Designing a minibinder against a Bacillaceae post-transcriptional regulator

The target is a post-transcriptional regulator from the Bacillaceae, and the sequence used here may be just one domain of it.

Target sequence: MGHLTLADYLEQLWVKGFKLSDEQVRFIYFGKQYTGANDDLARVAIKTTLRLQYQFDGSFYISLLELLKEHNIGTRQDAIALFKKKGLQ

The binder is an 89-residue helical miniprotein, which starts as: MKKEEFLEEMAEILVENPGADAIEIFRIFRERFGKKNPSSKQWNVLGVFLVARDEGGYEKAAEIAESLSEEEVRKFFRELLEKIKEKYQ

The site on the target is mostly helical. One stretch runs from Glu23 to Tyr34 and displays Arg26 and the rings of Phe27 and Phe30. A second runs from the loop residues Phe56 and Asp57 into a helix bearing Gly58, Ser59, Ile62, Ser63 and Glu66.

Every structure and binding outcome here is computed, and nothing has been measured. Each variant is made from the best design so far and compared with it.

(1) The variant with Lys60Arg and Ser67Thr looks, in prediction, like a better binder than the starting design. Both positions lie in the binder's fourth helix, and neither old residue has a steady contact with the target. Now Arg60 sits near the like charge of target Arg26, while Thr67 just grazes target Asp22. These contacts do not explain the gain. Both changes are carried forward.

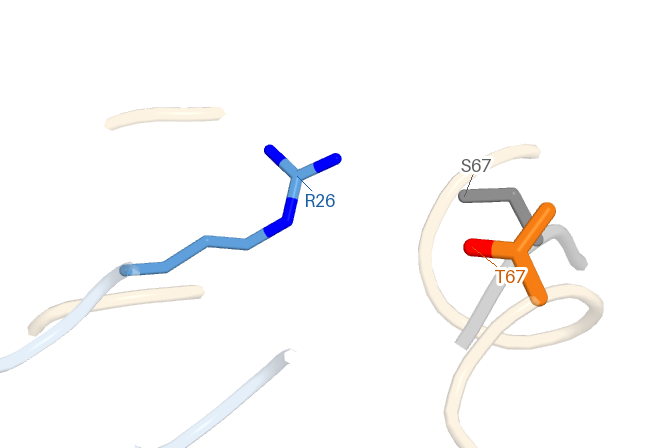
Ser67Thr near target Arg26, with the old side chain in gray, the new one in orange and the target in blue. Dashes in these pictures mark polar contacts in a single prediction; a bond that most other predictions lack is treated as absent in the text.

(2) Honestly, the Arg27Pro variant looks like a large step backward in predicted binding. Arg27, in the binder's second helix, rests against target Tyr34, and with proline there the complex cannot be modelled with confidence. Proline lacks the amide hydrogen that a helix needs for its backbone hydrogen bonds, so it probably distorts a helix that faces the target. Arg27 stays.

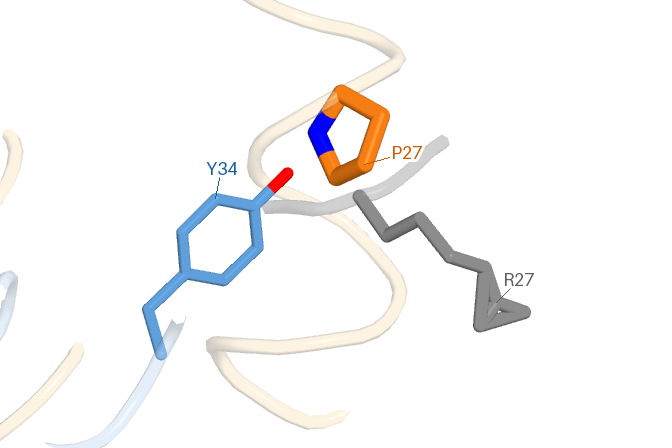
Arg27Pro beside target Tyr34.

(3) For Leu68Arg, the computed verdict is a badly impaired binder. Leu68 lies in a binder loop and leans on target Glu23. We might expect arginine to pair with that glutamate, but the variant finds no reliable placement on the target. Leucine's compact, nonpolar fit may matter more here than an opposite charge, and Leu68 is retained.

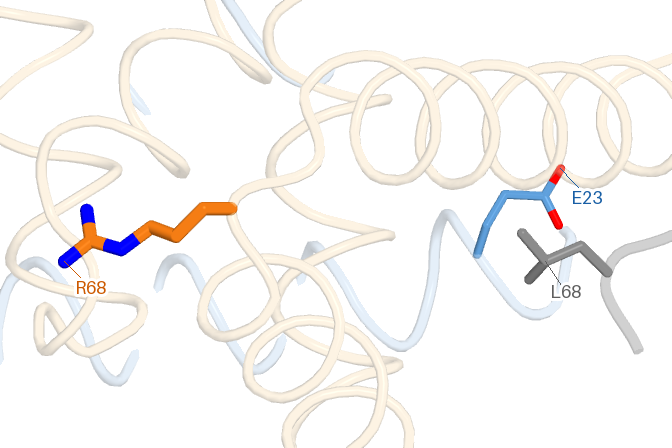
Leu68Arg, overlaid on the earlier design's pose, with target Glu23.

(4) Owing to Phe26Ile, the complex is predicted to weaken sharply. From the second helix, binder Phe26 nestles among target Phe27, Phe30, Tyr34 and Ile62, whereas the isoleucine variant has no trustworthy binding pose. Isoleucine is also hydrophobic, but it is shorter and branches near the backbone. This largely aromatic patch seems to need the reach and flat face of a ring, so Phe26 stays.

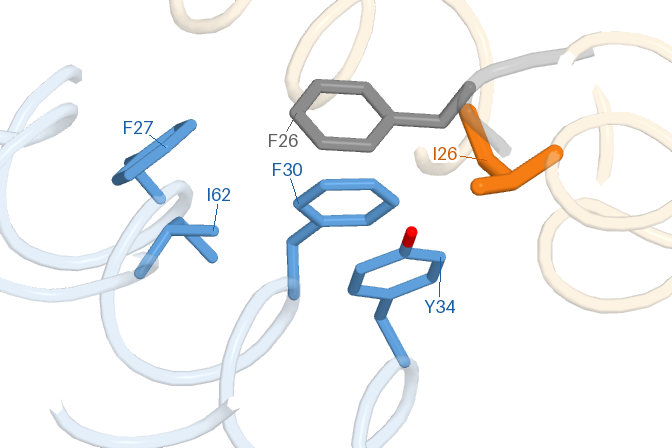
Phe26Ile among target Phe27, Phe30, Tyr34 and Ile62.

(5) The Val48Asn variant is built from the best design so far, and it is predicted to be the stronger binder. Val48, in the third helix, presses a nonpolar side chain against target Glu23 and Arg26. Asn48 stays against Glu23 and adds hydrogen bonds to that residue's backbone and to Arg26. An amide that can both donate and accept appears to suit this polar spot, even though binder Phe26 loses touch with target Ile62. Asn48 is adopted.

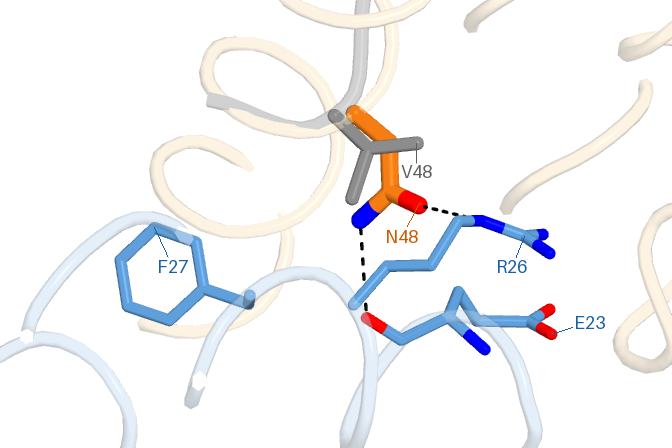
Val48Asn with target Glu23, Arg26 and Phe27.

(6) The variant with Phe26Leu and Arg27Phe looks like a far worse binder in the prediction. Beforehand, binder Phe26 lies against target Phe27, Phe30 and Tyr34, and its neighbour Arg27 only brushes Tyr34. Afterward, the binder's position is uncertain. Losing the ring at binder position 26 would fit variant 4, but we cannot separate the two changes. Neither is kept.

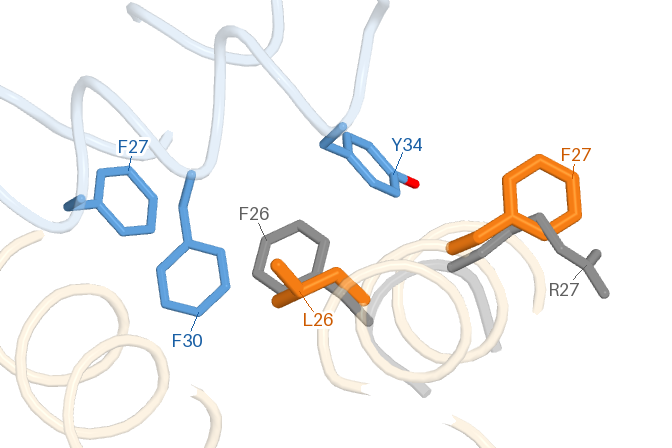
Phe26Leu and Arg27Phe facing target Phe27, Phe30 and Tyr34.

(7) Taken together, Ile23Arg, Phe26Leu, Asn48Asp and Glu70Val look like a big step backward in modelled binding. Binder Ile23, in the second helix, had met target Gln33 and Tyr34, with Phe26 on the aromatic patch. Asn48 had hydrogen-bonded to target Glu23 and Arg26, and the loop residue Glu70 had bonded to Glu23 through its backbone despite their like charges. No dependable pose remains. With so much of the interface disturbed, no single change can be blamed, and all four are dropped.

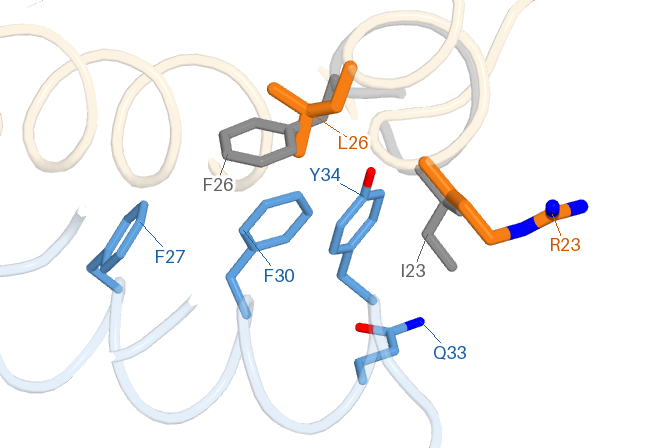
Phe26Leu and Ile23Arg, overlaid on the earlier design's pose, with target Phe27, Phe30, Gln33 and Tyr34.

(8) For Val51Met, the predicted verdict is an equivalent binder. Val51, in the third helix, touches target Phe30. The longer methionine keeps that contact and also reaches target Arg26, while elsewhere binder Val73 settles against target Glu23. There is evidently room for methionine, but the added contact brings no clear benefit here. The best design so far keeps Val51.

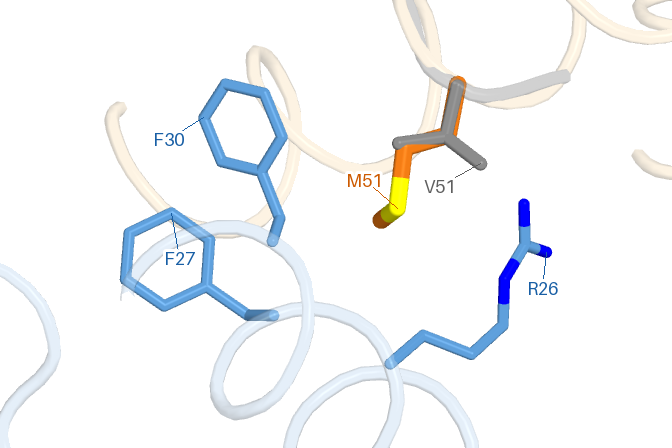
Val51Met with target Arg26, Phe27 and Phe30.

(9) With Val73Ala, the modelled complex strengthens. Val73, in the fifth helix, only skims target Glu23, and alanine has no steady target contact at all. Elsewhere, binder Glu70 is no longer close to the like charge of Glu23. Relief of that repulsion may account for the gain, which would make it an indirect effect. Ala73 is carried forward.

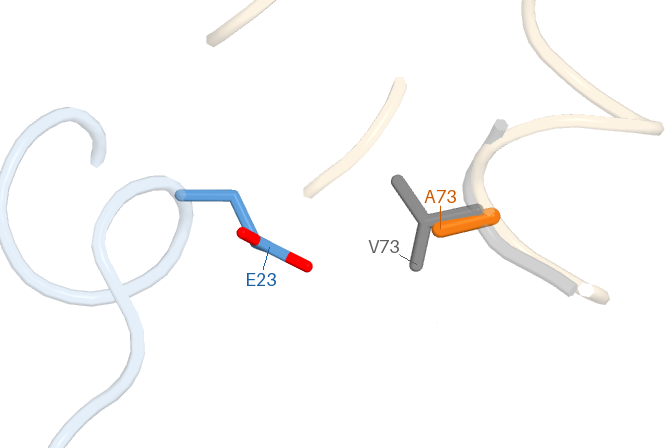
Val73Ala near target Glu23.

(10) The next variant combines Arg27Lys with Arg30Leu, and it is predicted to be much the weaker binder. In the second helix, binder Arg27 had rested on target Tyr34, while Arg30 had made a hydrogen bond to target Ser63 and a salt bridge with target Glu66. The variant cannot be placed with any certainty. Leucine can form neither of those polar links, making Arg30Leu the likelier cause, though it is not tested alone. Both arginines stay.

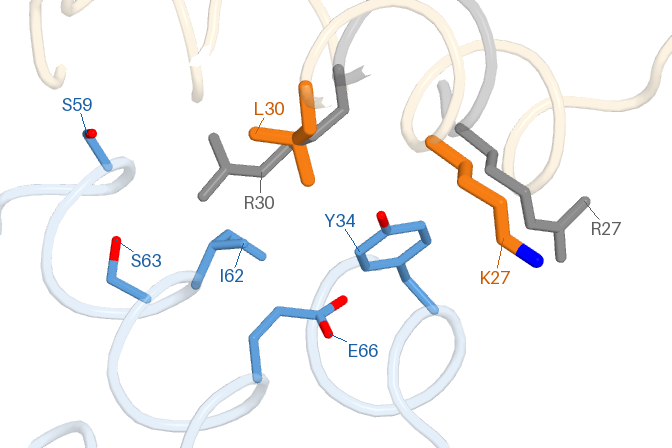
Arg30Leu and Arg27Lys with target Tyr34, Ser59, Ile62, Ser63 and Glu66.

(11) The Trp43His variant is computed to be a far worse binder than the best design so far. Trp43, in the third helix, lies against target Phe27 and Ser59, and the histidine variant yields no convincing complex. Histidine offers a smaller, more polar ring, which may give too little support with the rest of the interface as it stands. Without a pose, that is only a guess. The change is not adopted.

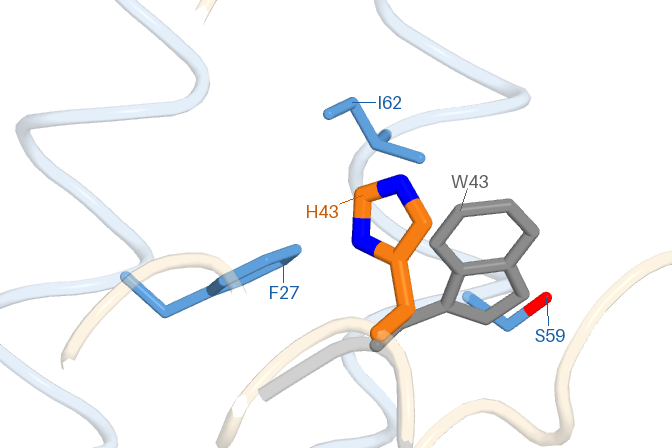
Trp43His, overlaid on the earlier design's pose, with target Phe27, Ser59 and Ile62.

(12) The variant with Asn44Ile and Val51Met looks like an improvement in predicted binding. Both changes are in the third helix. Asn44 touches only target Phe27, whereas Ile44 fits among target Glu23, Phe27, Phe56 and Gly58, giving the phenylalanines a nonpolar partner. Met51 again spans target Arg26 and Phe30. Since Val51Met alone made no difference in variant 8, Ile44 probably contributes more, although the two may cooperate. Both are kept.

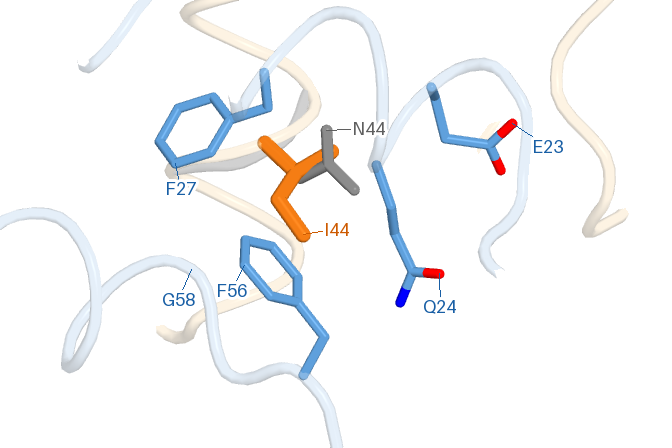
Asn44Ile with target Glu23, Gln24, Phe27, Phe56 and Gly58.

(13) For Met51Leu with Glu70Arg, the computed verdict is an impaired binder. Leu51 still meets target Phe30 but falls short of Arg26, which methionine reaches. In the binder's loop, Arg70 only grazes target Glu23, as Glu70 did, so reversing the charge creates no salt bridge. The shorter reach of leucine may contribute, but either change could be responsible. Met51 and Glu70 remain.

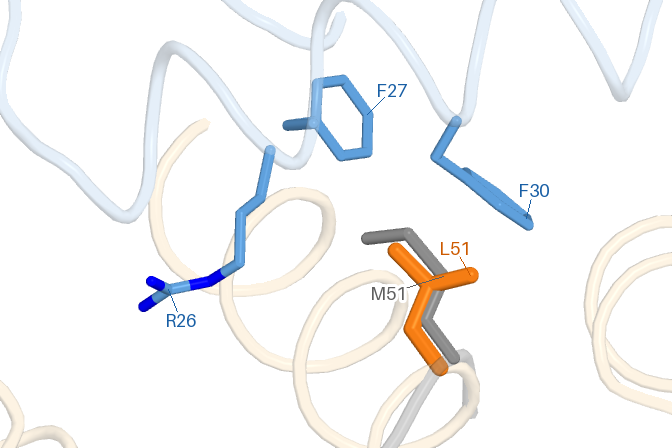
Met51Leu with target Arg26, Phe27 and Phe30.

(14) Owing to Ser40Pro, the predicted complex weakens greatly. Ser40, in the third helix, sits against target Asp57 and hydrogen-bonds to the backbone of target Gly58. Proline keeps the contact with Asp57, but the hydrogen bond is gone. That bond seems to be an important anchor, although proline's rigid ring may also disturb the binder's backbone. Ser40 stays.

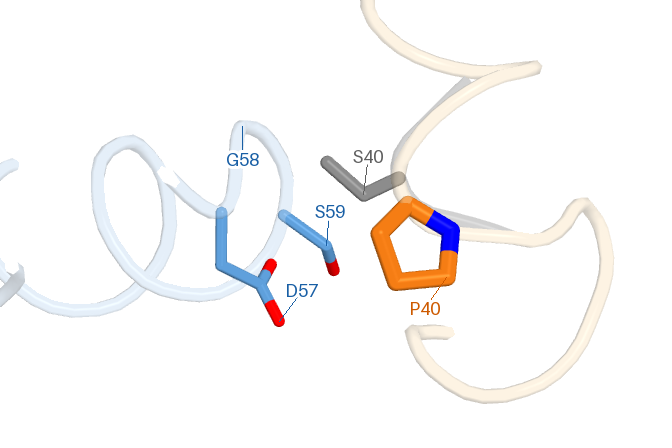
Ser40Pro with target Asp57, Gly58 and Ser59.

(15) Trp43His is now made in the current best design, and the variant is predicted to be the stronger binder. His43 keeps tryptophan's contacts with target Phe27 and Ser59 and adds one with Gly58. The same change fared very badly in variant 11, and the binder has since gained only Ile44 and Met51. Perhaps the neighbouring Ile44 now secures this region, letting a smaller ring settle closer. A change's effect can depend on its surroundings. His43 is adopted.

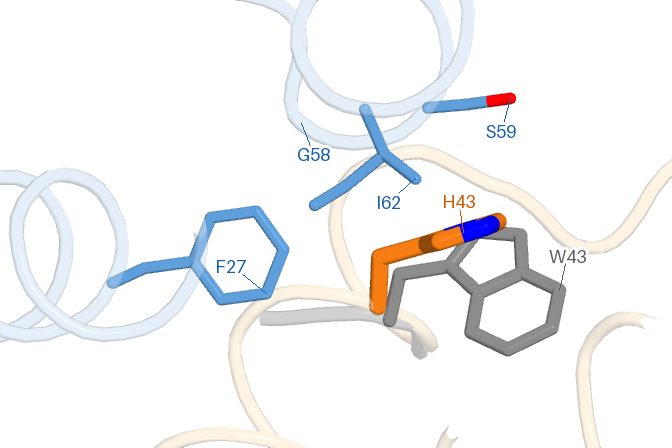
Trp43His with target Phe27, Gly58, Ser59 and Ile62.

(16) The Glu63Lys variant looks, in prediction, like neither a better nor a worse binder. Binder position 63 is in the fourth helix, and neither glutamate nor lysine holds a steady contact with the target from there. The charge reversal is presumably too remote from the interface to matter. Glu63 stays.

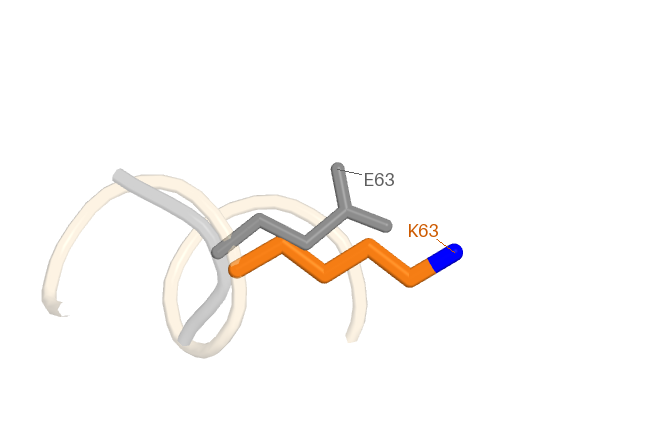
Glu63Lys, with no target residue close enough to be drawn.

(17) Honestly, the variant with Arg27Lys and Phe33Leu looks like a wash in modelled binding. Both changes are in the binder's second helix. Lys27 brushes target Tyr34 just as arginine does, and neither residue at binder position 33 steadily touches the target. Lysine's being tolerated here adds to the suspicion that Arg30Leu caused the loss in variant 10. Neither change is carried forward.

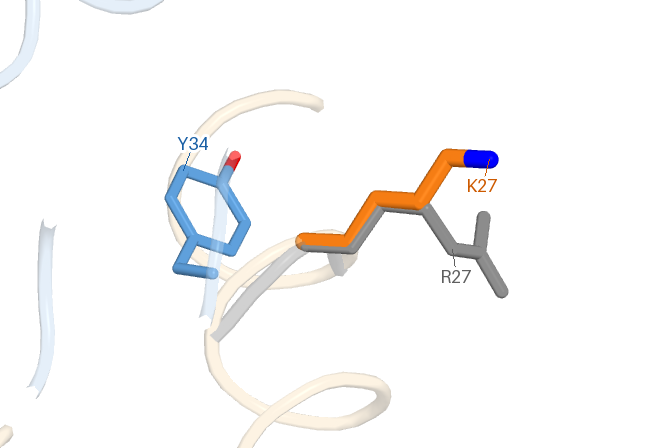
Arg27Lys beside target Tyr34.

(18) For Gly47Asn with Thr67Ala, the predicted verdict is a severely impaired binder. Gly47, in the third helix, lightly touches target Phe27 and Phe30, and binder Thr67 lightly touches target Arg26. The variant has no credible pose. Glycine may be leaving space for the target's rings that asparagine would crowd, but the loss of threonine's hydroxyl could also matter. Both changes are discarded.

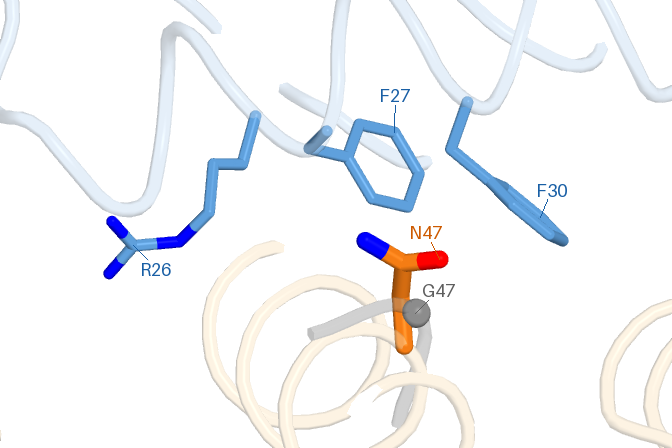
Gly47Asn facing target Arg26, Phe27 and Phe30.

(19) With Ile64Val, Ala73Lys, Ile84Val and Tyr88Leu, the complex is predicted to strengthen. Ala73 only skims target Glu23, whereas Lys73 lies along it and forms a salt bridge. In the fourth helix, Val64 grazes target Arg26 as isoleucine did. Binder positions 84 and 88, in the fifth helix, have no steady target contact before or after. The new charge pair is the most plausible source of the gain, though it is not isolated. All four changes are kept.

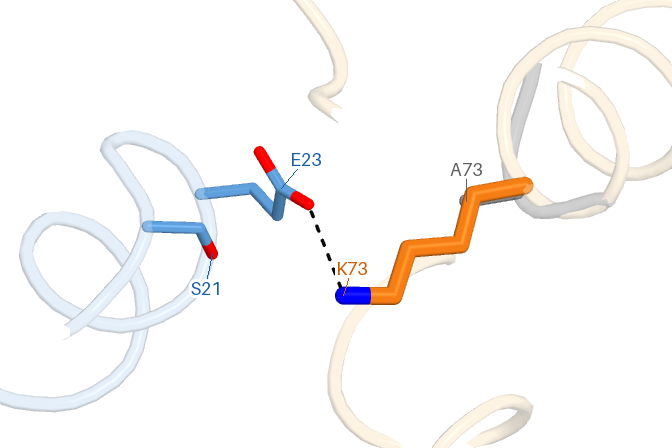
Ala73Lys with target Ser21 and Glu23.

Variant 19 is the best design overall. It is predicted to bind far better than the starting design, and its interface is modelled with confidence. Relative to the start, it carries Trp43His, Asn44Ile, Val48Asn, Val51Met, Lys60Arg, Ile64Val, Ser67Thr, Val73Lys, Ile84Val and Tyr88Leu.

Final sequence: MKKEEFLEEMAEILVENPGADAIEIFRIFRERFGKKNPSSKQHIVLGNFLMARDEGGYERAAEVAETLSEEEKRKFFRELLEKVKEKLQ

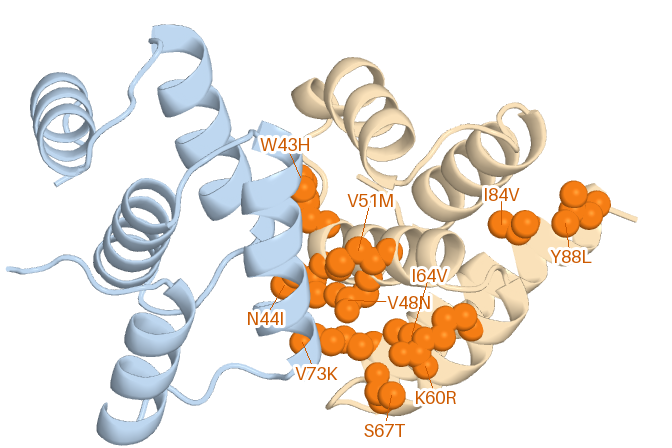
The whole final complex, with the target in pale blue, the binder in pale orange and the side chains that differ from the start as orange spheres.

What does this target want from a binder? The predictions favor covering its aromatic patch of Phe27, Phe30 and Tyr34 with an aromatic ring at binder position 26, supported by the nonpolar Ile23, Ile44 and Met51. They favor histidine at binder position 43, but only once Ile44 and Met51 are present.

Around that core, the predictions favor well-placed polar partners. Binder Arg30 pairs with target Ser63 and Glu66, and binder Ser40 bonds to the backbone of target Gly58. Binder Asn48 bridges target Glu23 and Arg26. In the final model, binder Thr67 also hydrogen-bonds to that arginine, while Leu68, Ser69 and a positively charged Lys73 gather around the glutamate.

The predictions argue against proline at binder positions 27 and 40, an aliphatic side chain at 26 and arginine at 68. Less certainly, because these changes came with others, they argue against removing the binder's Arg30 or enlarging its Gly47. An opposite charge near target Glu23 is not enough by itself, and appears to help only where it can actually form a salt bridge.